The site on this Bacteroidota cupin poses a mixed chemical problem. A binder has to meet a polar, lysine-bearing loop, strands where charged and aliphatic side chains lie together, and a helix that sets valines among polar residues.

The target sequence is: MEVASFNEDLQFGDKISTKVILESPFSKEIRILLKEGQVMKEHKTNFPIVVQVLEGEIDFGAEGEVHNFKSGGIVALEGNIPHDLTAIKDSVVRLTLSKSDQVERVENVVKESNK

The starting design, a helical minibinder of 94 residues, is: NEISRLVRRAESTAERLEAAIESGSEDEAVEAFLAAYDVVMDANLEVVWFDEDTDPELERVGYEITDMIAESIADFERIAELLYEFARLLAREQ

Folding the sequences together gives this model.
């Protein structure tokens, strides 16, 4: 059982900060701290993600749309879709990086082979 | 600092991959292969995706590495699927 908190040692700064809060076989859970006006520029991931606003407010841009999220707002996005985030207020954002079934299977094979 | 650690990880991972190729160790090659994906993703999340002044070549090379790795994983899955189909078709010849 892995236990952690997204709310420990919150320090907003002149640059967006990230911290891996928890890692499991199927996902990596990352906290992103953005000060008002900070932008996570357009990027993509190879595997599906979930983005959740824990505190604050962001604009999430993807697929030609912009969605405003306040605390509790959540979005799921398939892999290989470009997206960006803009902090409207100081925000605590949870990023869930999924591992595909294919990646998880390969990782498990490697672990079994080393036994 | 964090960038220095990422550089060391990238260099170490490249050395692991080269060594696995020379030794012919499949297990070590797969481990280094997946570790390469992880180091690039960590760099993206900690530096590249948040720095407006990031060299576009750094971002491009990172995407090339992760795209190649993801495509290779998908190819392994497809080969496995085709082998199951092949076995089913071969069994019909009985």
């Amino acid at each position: 059982m892995e236990v952690a908190s997204f709310n420990e040692d919150l320090q907003f700064g002149d640059k967006i900060s990230t911290k891996v809060i928890l890692e499991s076989p199927f996902s990596k859970e990352i906290r992103i701290l953005l000060k008002e006006g900070q932008v996570m520029k357009e990027h993509k991931t190879n595997f599906p993600i979930v983005v959740q606003v824990l505190e604050g407010e962001i604009d999430f841009g993807a697929e030609g749309e912009v969605h405003n999220f306040k605390s509790g707002g959540i979005v799921a996005l398939e892999g290989n879709i470009p997206h960006d985030l803009t902090a409207i207020k100081d925000s605590v954002v949870r990023l869930t990086l999924s591992k595909s079934d294919q990646v998880e299977r390969v990782e498990n094979v490697v672990k079994e082979s080393n036994k | 600092n964090e960038i220095s650690r990422l550089v060391r990880r990238a260099e170490s991972t490249a050395e692991r991959l080269e060594a696995a190729i020379e030794s012919g160790s499949e297990d070590e090659a797969v481990e280094a292969f997946l570790a390469a994906y992880d180091v690039v993703m960590d760099a993206n999340l900690e530096v590249v995706w948040f720095d407006e002044d990031t060299d576009p070549e750094l971002e491009r090379v990172g995407y090339e590495i992760t795209d190649m790795i993801a495509e290779s994983i998908a190819d392994f899955e497809r080969i496995a699927e085709l082998l199951y189909e092949f076995a089913r078709l071969l069994a019909r010849e009985q």

All structures and outcomes here are computed predictions, with nothing measured in a lab. Each round edits the current lead, the best design so far, beginning with the starting design.

Round 1 combines Met41Gln and Leu45Thr in the binder's helix 2 with Tyr63His in helix 3, and underperforms in silico. In the current lead, Leu45 rests against target Ile30, Met41 grazes target Thr45 and Leu97, and Tyr63 hydrogen-bonds to the backbone of target Lys44. The variant has no reliable modelled pose. Lost hydrophobic surface may contribute, but the edits cannot be judged separately.

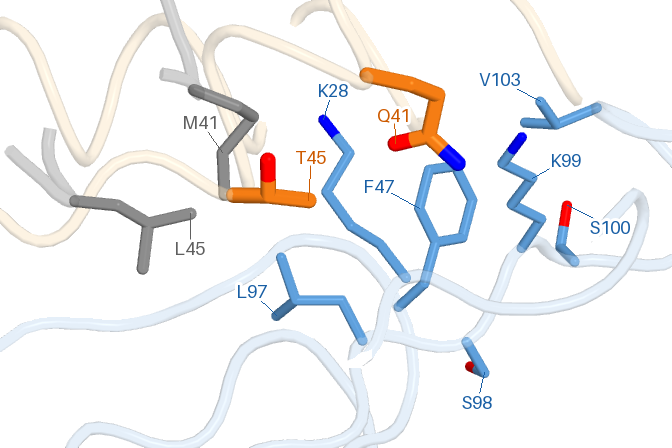
Leu45Thr and Met41Gln are laid onto the earlier pose, with old side chains gray, new ones orange and target residues, including Lys28, Phe47 and Leu97, blue. In every panel, a dashed line is a polar contact in that particular model; the text counts only contacts that most of the models share.

Round 2 makes Glu46Gln in helix 2, and computed binding stays about level. Either side chain only brushes target Thr18, so the charge seems to matter little. Binder Leu45 loses its contact with target Ile30 at no evident cost. The edit is not kept.

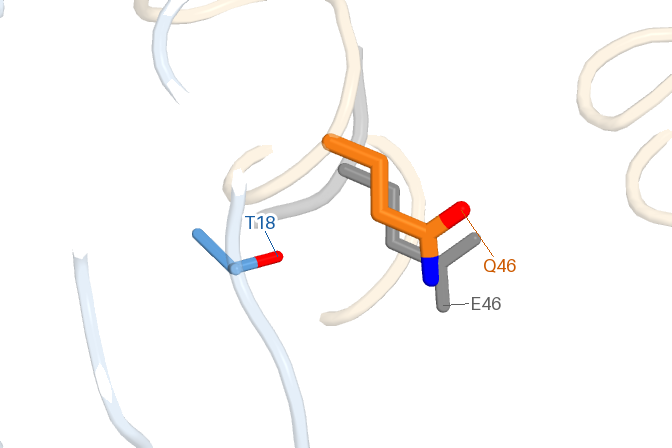
Glu46Gln is shown beside target Thr18.

Round 3 tries Ala70Gly in helix 3, and the predicted effect is negative. The alanine methyl sits against target Asn46, and without it the binder cannot be placed with confidence. Glycine removes that small packing surface and tends to loosen helices, either of which could explain the drop.

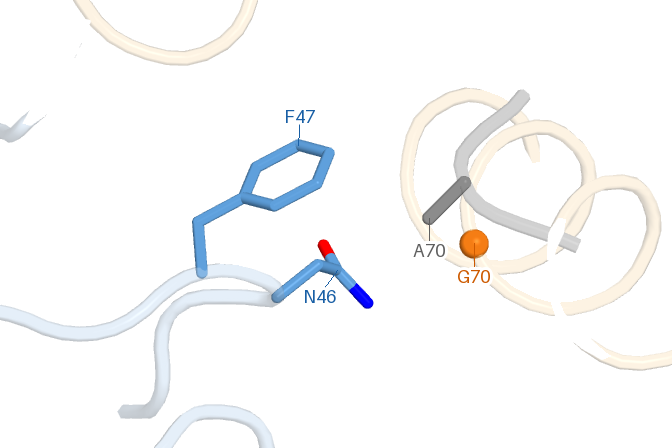
Ala70Gly is shown with target Asn46 and Phe47.

Round 4 makes Phe50Ala at the end of helix 2, and computed binding goes up. The phenyl ring touches target Ile16, Thr18, Ile32 and Met40, whereas alanine reaches only Ile16. Elsewhere, binder Val30 now meets target Val106, and binder Leu45 trades target Ile30 for Leu95, although binder Asp38 comes near the like-charged target Glu23. The bulky ring may have kept the rest of the helix from settling against the target. This variant becomes the current lead.

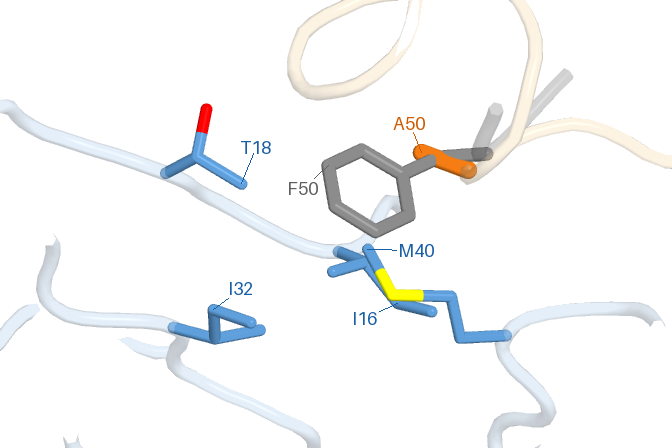
Phe50Ala is shown among target Ile16, Thr18, Ile32 and Met40.

Round 5, Trp49Gln in helix 2, underperforms by a wide margin in silico. The tryptophan lies against His43, Lys44 and Thr45 of the target loop, and the variant yields no dependable pose. Glutamine can hydrogen-bond but lacks the broad, flat face of an indole, which even this polar loop appears to need.

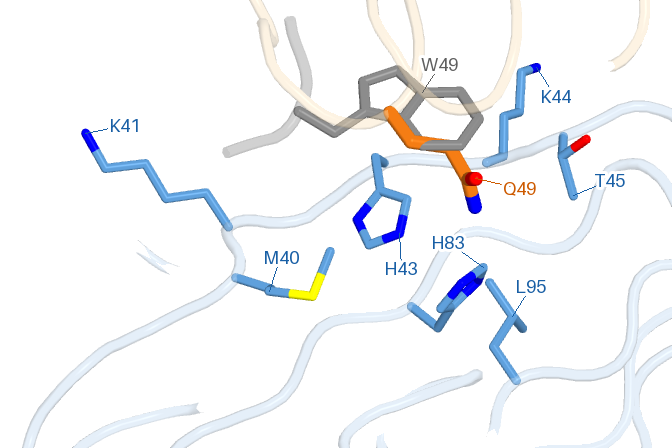
Trp49Gln is shown with target residues including His43, Lys44 and Thr45.

Round 6 joins Trp49Gln to Thr54Tyr in the following loop and Glu59Asp in helix 3, with a strongly negative predicted effect. In the current lead, Thr54 only skims target Lys41, while Glu59 forms a salt bridge with it that a shorter aspartate might struggle to make. The variant's placement is uncertain. Losing the tryptophan is already very costly alone, so the other edits' share is unknown.

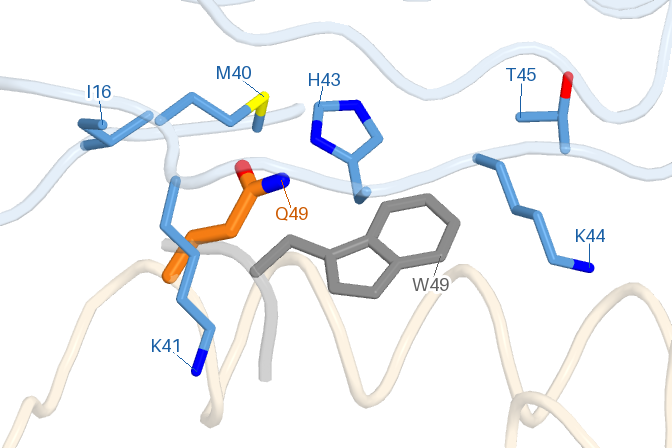
Trp49Gln is laid onto the earlier pose near target Lys41, His43, Lys44 and Thr45.

Round 7 brings together Leu34Ile and Val48Tyr in helix 2 and Thr66Asn in helix 3, and computed binding falls sharply. Beforehand, Leu34 contacts target Val103, Val48 has a backbone hydrogen bond with target Lys41, and Thr66 hydrogen-bonds to target Asn46. No trustworthy pose emerges afterwards. Tyrosine could crowd the target loop, or isoleucine's branching could fit less well, but neither effect is isolated.

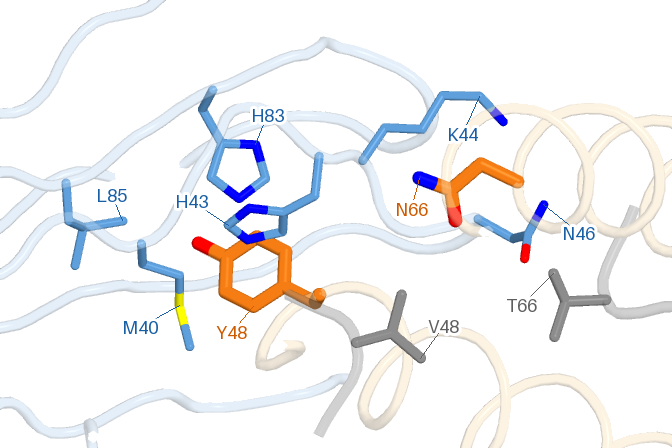
Val48Tyr and Thr66Asn are laid onto the earlier pose near target Met40, His43, Lys44 and Asn46.

Round 8 makes Tyr37Thr in helix 2, and the predicted effect is large and negative. Tyrosine hydrogen-bonds to target Asn46 and leans on both Asn46 and Phe47, a natural match for an amide beside an aromatic ring. The variant cannot be positioned reliably. Threonine retains a hydroxyl, but is probably too short to supply either the bond or the packing.

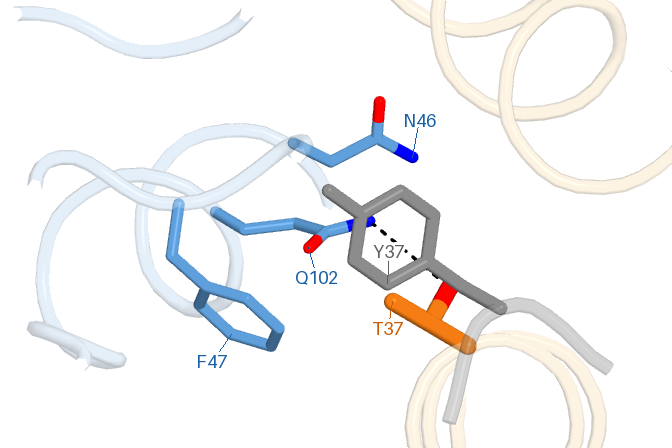
Tyr37Thr is shown with target Asn46, Phe47 and Gln102.

Round 9, with Glu31Lys and Met41Gln in helix 2 and Asp67Ser in helix 3, underperforms heavily in silico. In the current lead, Glu31 has no steady partner on the target and Met41 only grazes target Leu97, but Asp67 forms a salt bridge with target Lys44 and a hydrogen bond with Asn46. Losing that carboxylate is a plausible cause, though combined edits and an unresolved pose leave the matter open.

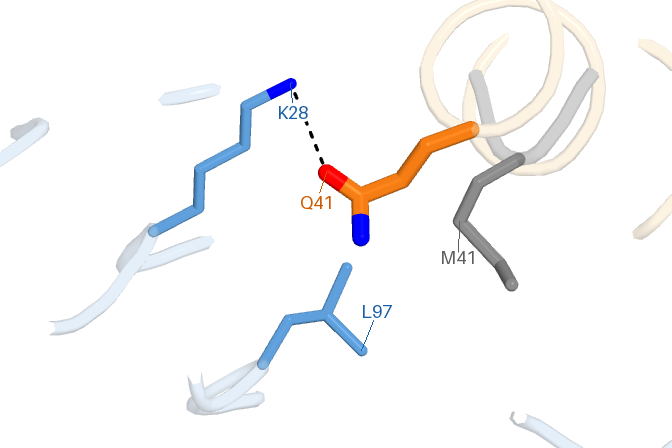
Met41Gln is shown with target Lys28 and Leu97.

Round 10 places Glu31Arg, Tyr37Leu and Trp49Tyr in helix 2, and computed binding goes down steeply. Leucine cannot reproduce Tyr37's hydrogen bond to target Asn46, and tyrosine offers target His43, Lys44 and Thr45 a smaller ring than tryptophan does. No firm pose is available to check this. The result fits the sensitivity of both aromatic positions, without showing which edit matters most.

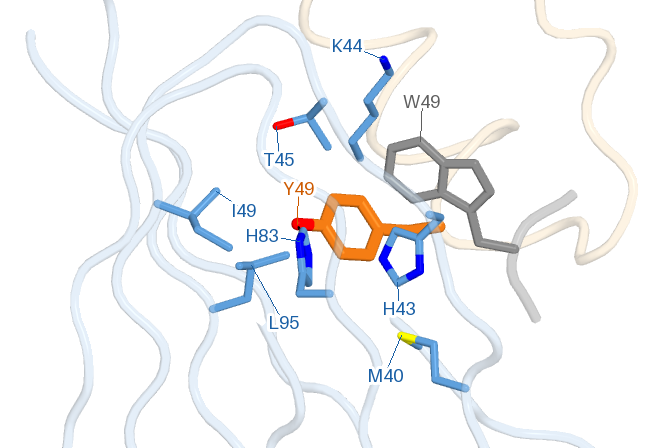
Trp49Tyr is shown with target residues including Met40, His43, Lys44 and Thr45.

Round 11 combines Glu46Gln, Glu52Pro in the loop after helix 2, and Tyr63Glu, for a negative predicted effect. Binder positions 46 and 52 remain marginal contacts. Glu63 lies against target Lys44 and forms a salt bridge with it, but the tyrosine's hydrogen bond to that backbone is gone. Binder Ile73 gains target Val103, while binder Val30 and Leu45 lose target Val106 and Leu95. The new charge pair evidently does not offset the costs, which may include the proline's backbone constraint.

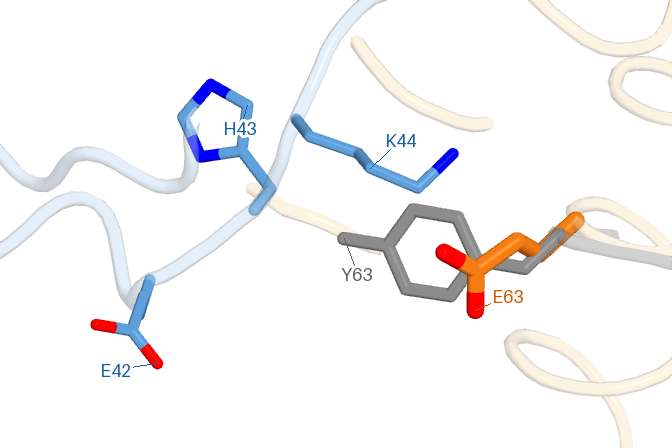
Tyr63Glu is shown beside target Glu42, His43 and Lys44.

Round 12, Ser72Glu in the loop between helices 3 and 4, outperforms the current lead by a wide margin in silico. Serine has no lasting target contact, whereas glutamate reaches Arg105, Asn108 and Val109 on the target helix, forming a salt bridge with the arginine and a hydrogen bond with the asparagine. Binder Glu26 also engages target Val110 and Asn114, while binder Ile73 leaves target Gln102. Added reach and complementary charge probably secure this helix. The edit is carried forward with Phe50Ala.

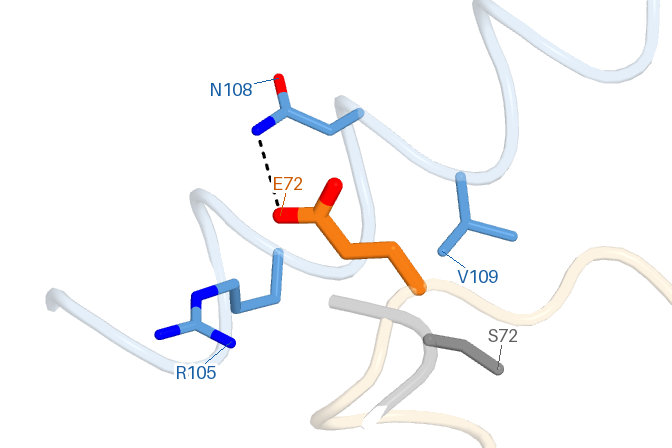
Ser72Glu is shown with target Arg105, Asn108 and Val109.

Round 13 applies Glu46Gln to this new lead, and the predicted effect is neutral. Contact with target Thr18 stays faint. A salt bridge appears between binder Asp51 and target Lys15 without any clear benefit, and the current lead stands.

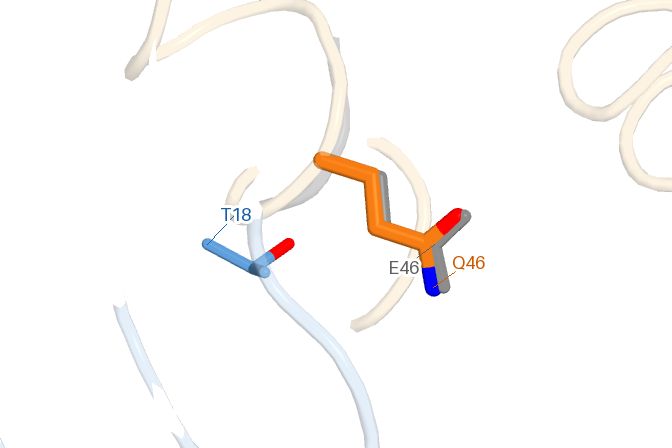
Glu46Gln is shown next to target Thr18.

Round 14 makes Trp49Ser, and computed binding drops a long way. Serine touches target Ile16, giving up the tryptophan's packing along His43, Lys44 and Thr45 and its main-chain hydrogen bond with target Lys41. Binder Met41, Val47 and Val48 find new contacts on that loop, but Val48 loses its bond to target Lys41 and binder Tyr37 lets go of target Asn46. Together with Trp49Gln, this suggests that the indole holds helix 2 in register.

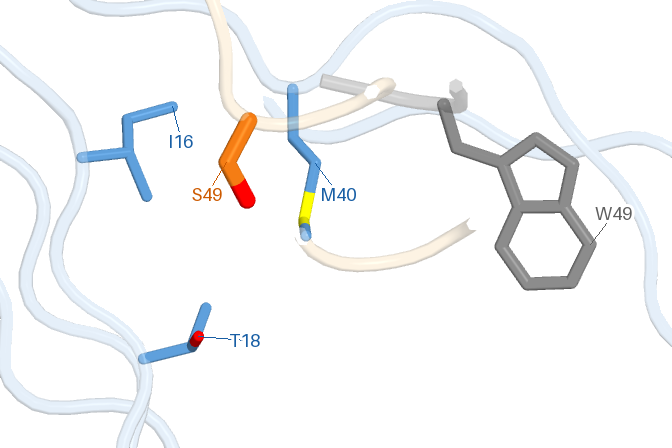
Trp49Ser is shown with the old binder laid onto the new pose, near target Ile16, Thr18 and Met40.

Round 15 combines Ala29Leu and Phe33Leu in helix 2 with Glu71Asp in helix 3, and the predicted effect is positive. Leu29 keeps the alanine's contact with target Val110, while Leu33 retains target Val106 but sheds Val109 and Val110. Binder position 71 has no steady target contact either way, and binder Thr66 loses its hydrogen bond to target Asn46. The contacts alone do not explain the gain, though redistributed bulk may suit the valines better. All three edits pass into the current lead.

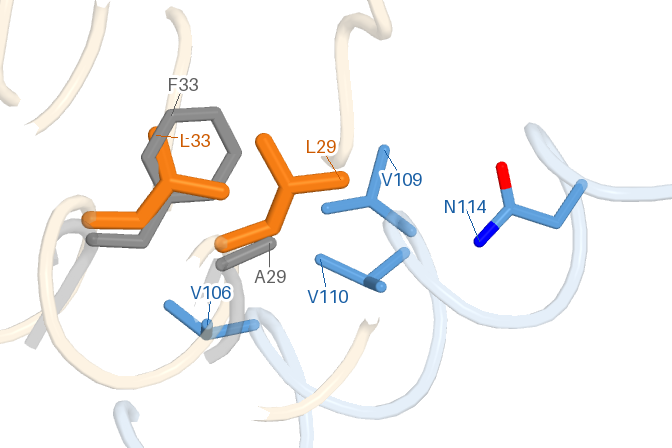
Phe33Leu and Ala29Leu are shown with target Val106, Val109, Val110 and Asn114.

Round 16, Glu72Tyr, underperforms severely in silico. Tyrosine meets target Val106 but forfeits the salt bridge to Arg105 and the packing against Arg105 and Val109. Binder Leu29, Val30 and Leu33 also lose valine contacts on the target helix, and contacts regained by binder Leu45, Thr66 and Ile73 do not compensate. Since serine and tyrosine both trail glutamate, a well-placed negative charge seems more important here than size.

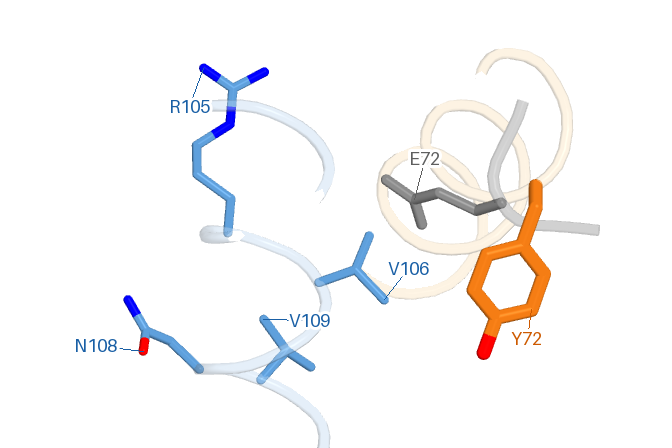
Glu72Tyr is shown with target Arg105, Val106, Asn108 and Val109.

Round 17 makes Thr66Gln in helix 3, leaving computed binding essentially unchanged. Both side chains make only glancing contact with target Asn46, and binder Met41 settles against target Leu97 to no clear advantage. The edit is not retained.

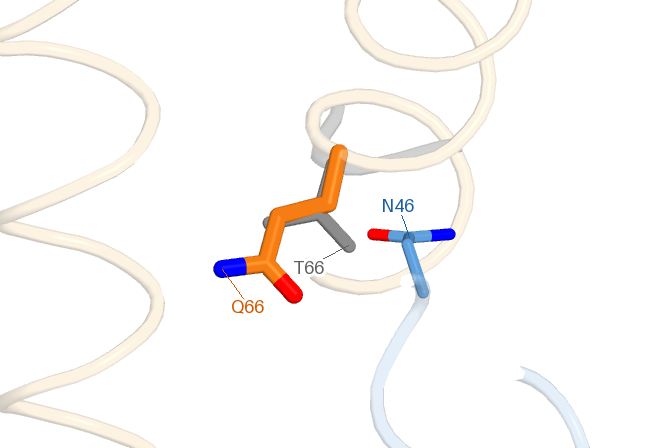
Thr66Gln is shown beside target Asn46.

The best design overall comes from round 15. It carries Ala29Leu, Phe33Leu, Phe50Ala, Glu71Asp and Ser72Glu, far outperforms the starting design in silico, and has a confidently predicted interface.

Its sequence is: NEISRLVRRAESTAERLEAAIESGSEDELVEALLAAYDVVMDANLEVVWADEDTDPELERVGYEITDMIADEIADFERIAELLYEFARLLAREQ

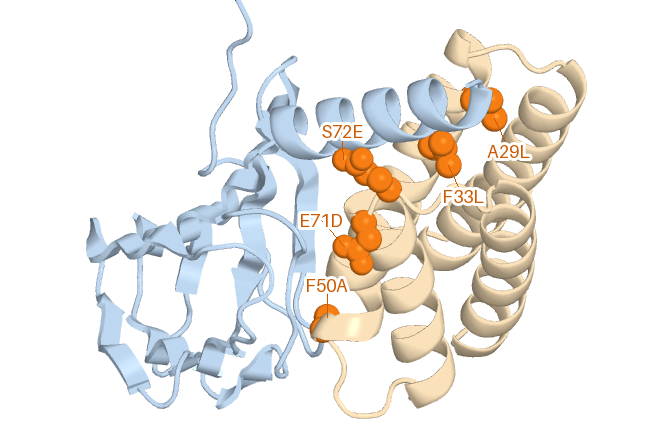
The whole final complex is shown with the target pale blue, the binder pale orange and the side chains that differ from the start as orange spheres.

At the target's polar loop, the predictions favor aromatic anchors on the binder: Trp49 along target His43, Lys44 and Thr45, and Tyr37 against target Asn46 and Phe47. Alanine is preferred over glycine at binder position 70, and over phenylalanine at position 50, despite the ring's wider contacts. Binder Glu59, Tyr63 and Asp67 supply polar partners for target Lys41, Lys44 and Asn46 and look worth keeping, although they are only ever changed alongside other edits.

At the target helix, the predictions favor glutamate at binder position 72, paired with target Arg105, and aliphatic side chains at binder positions 29, 30, 33 and 34 against the valines, with the leucines at 29 and 33 supported only as part of a combined change. Binder positions 46 and 66 accept glutamine with little predicted effect. What the predictions disfavor most is replacing either aromatic anchor with a smaller polar residue, or exchanging the charge at position 72 for aromatic bulk.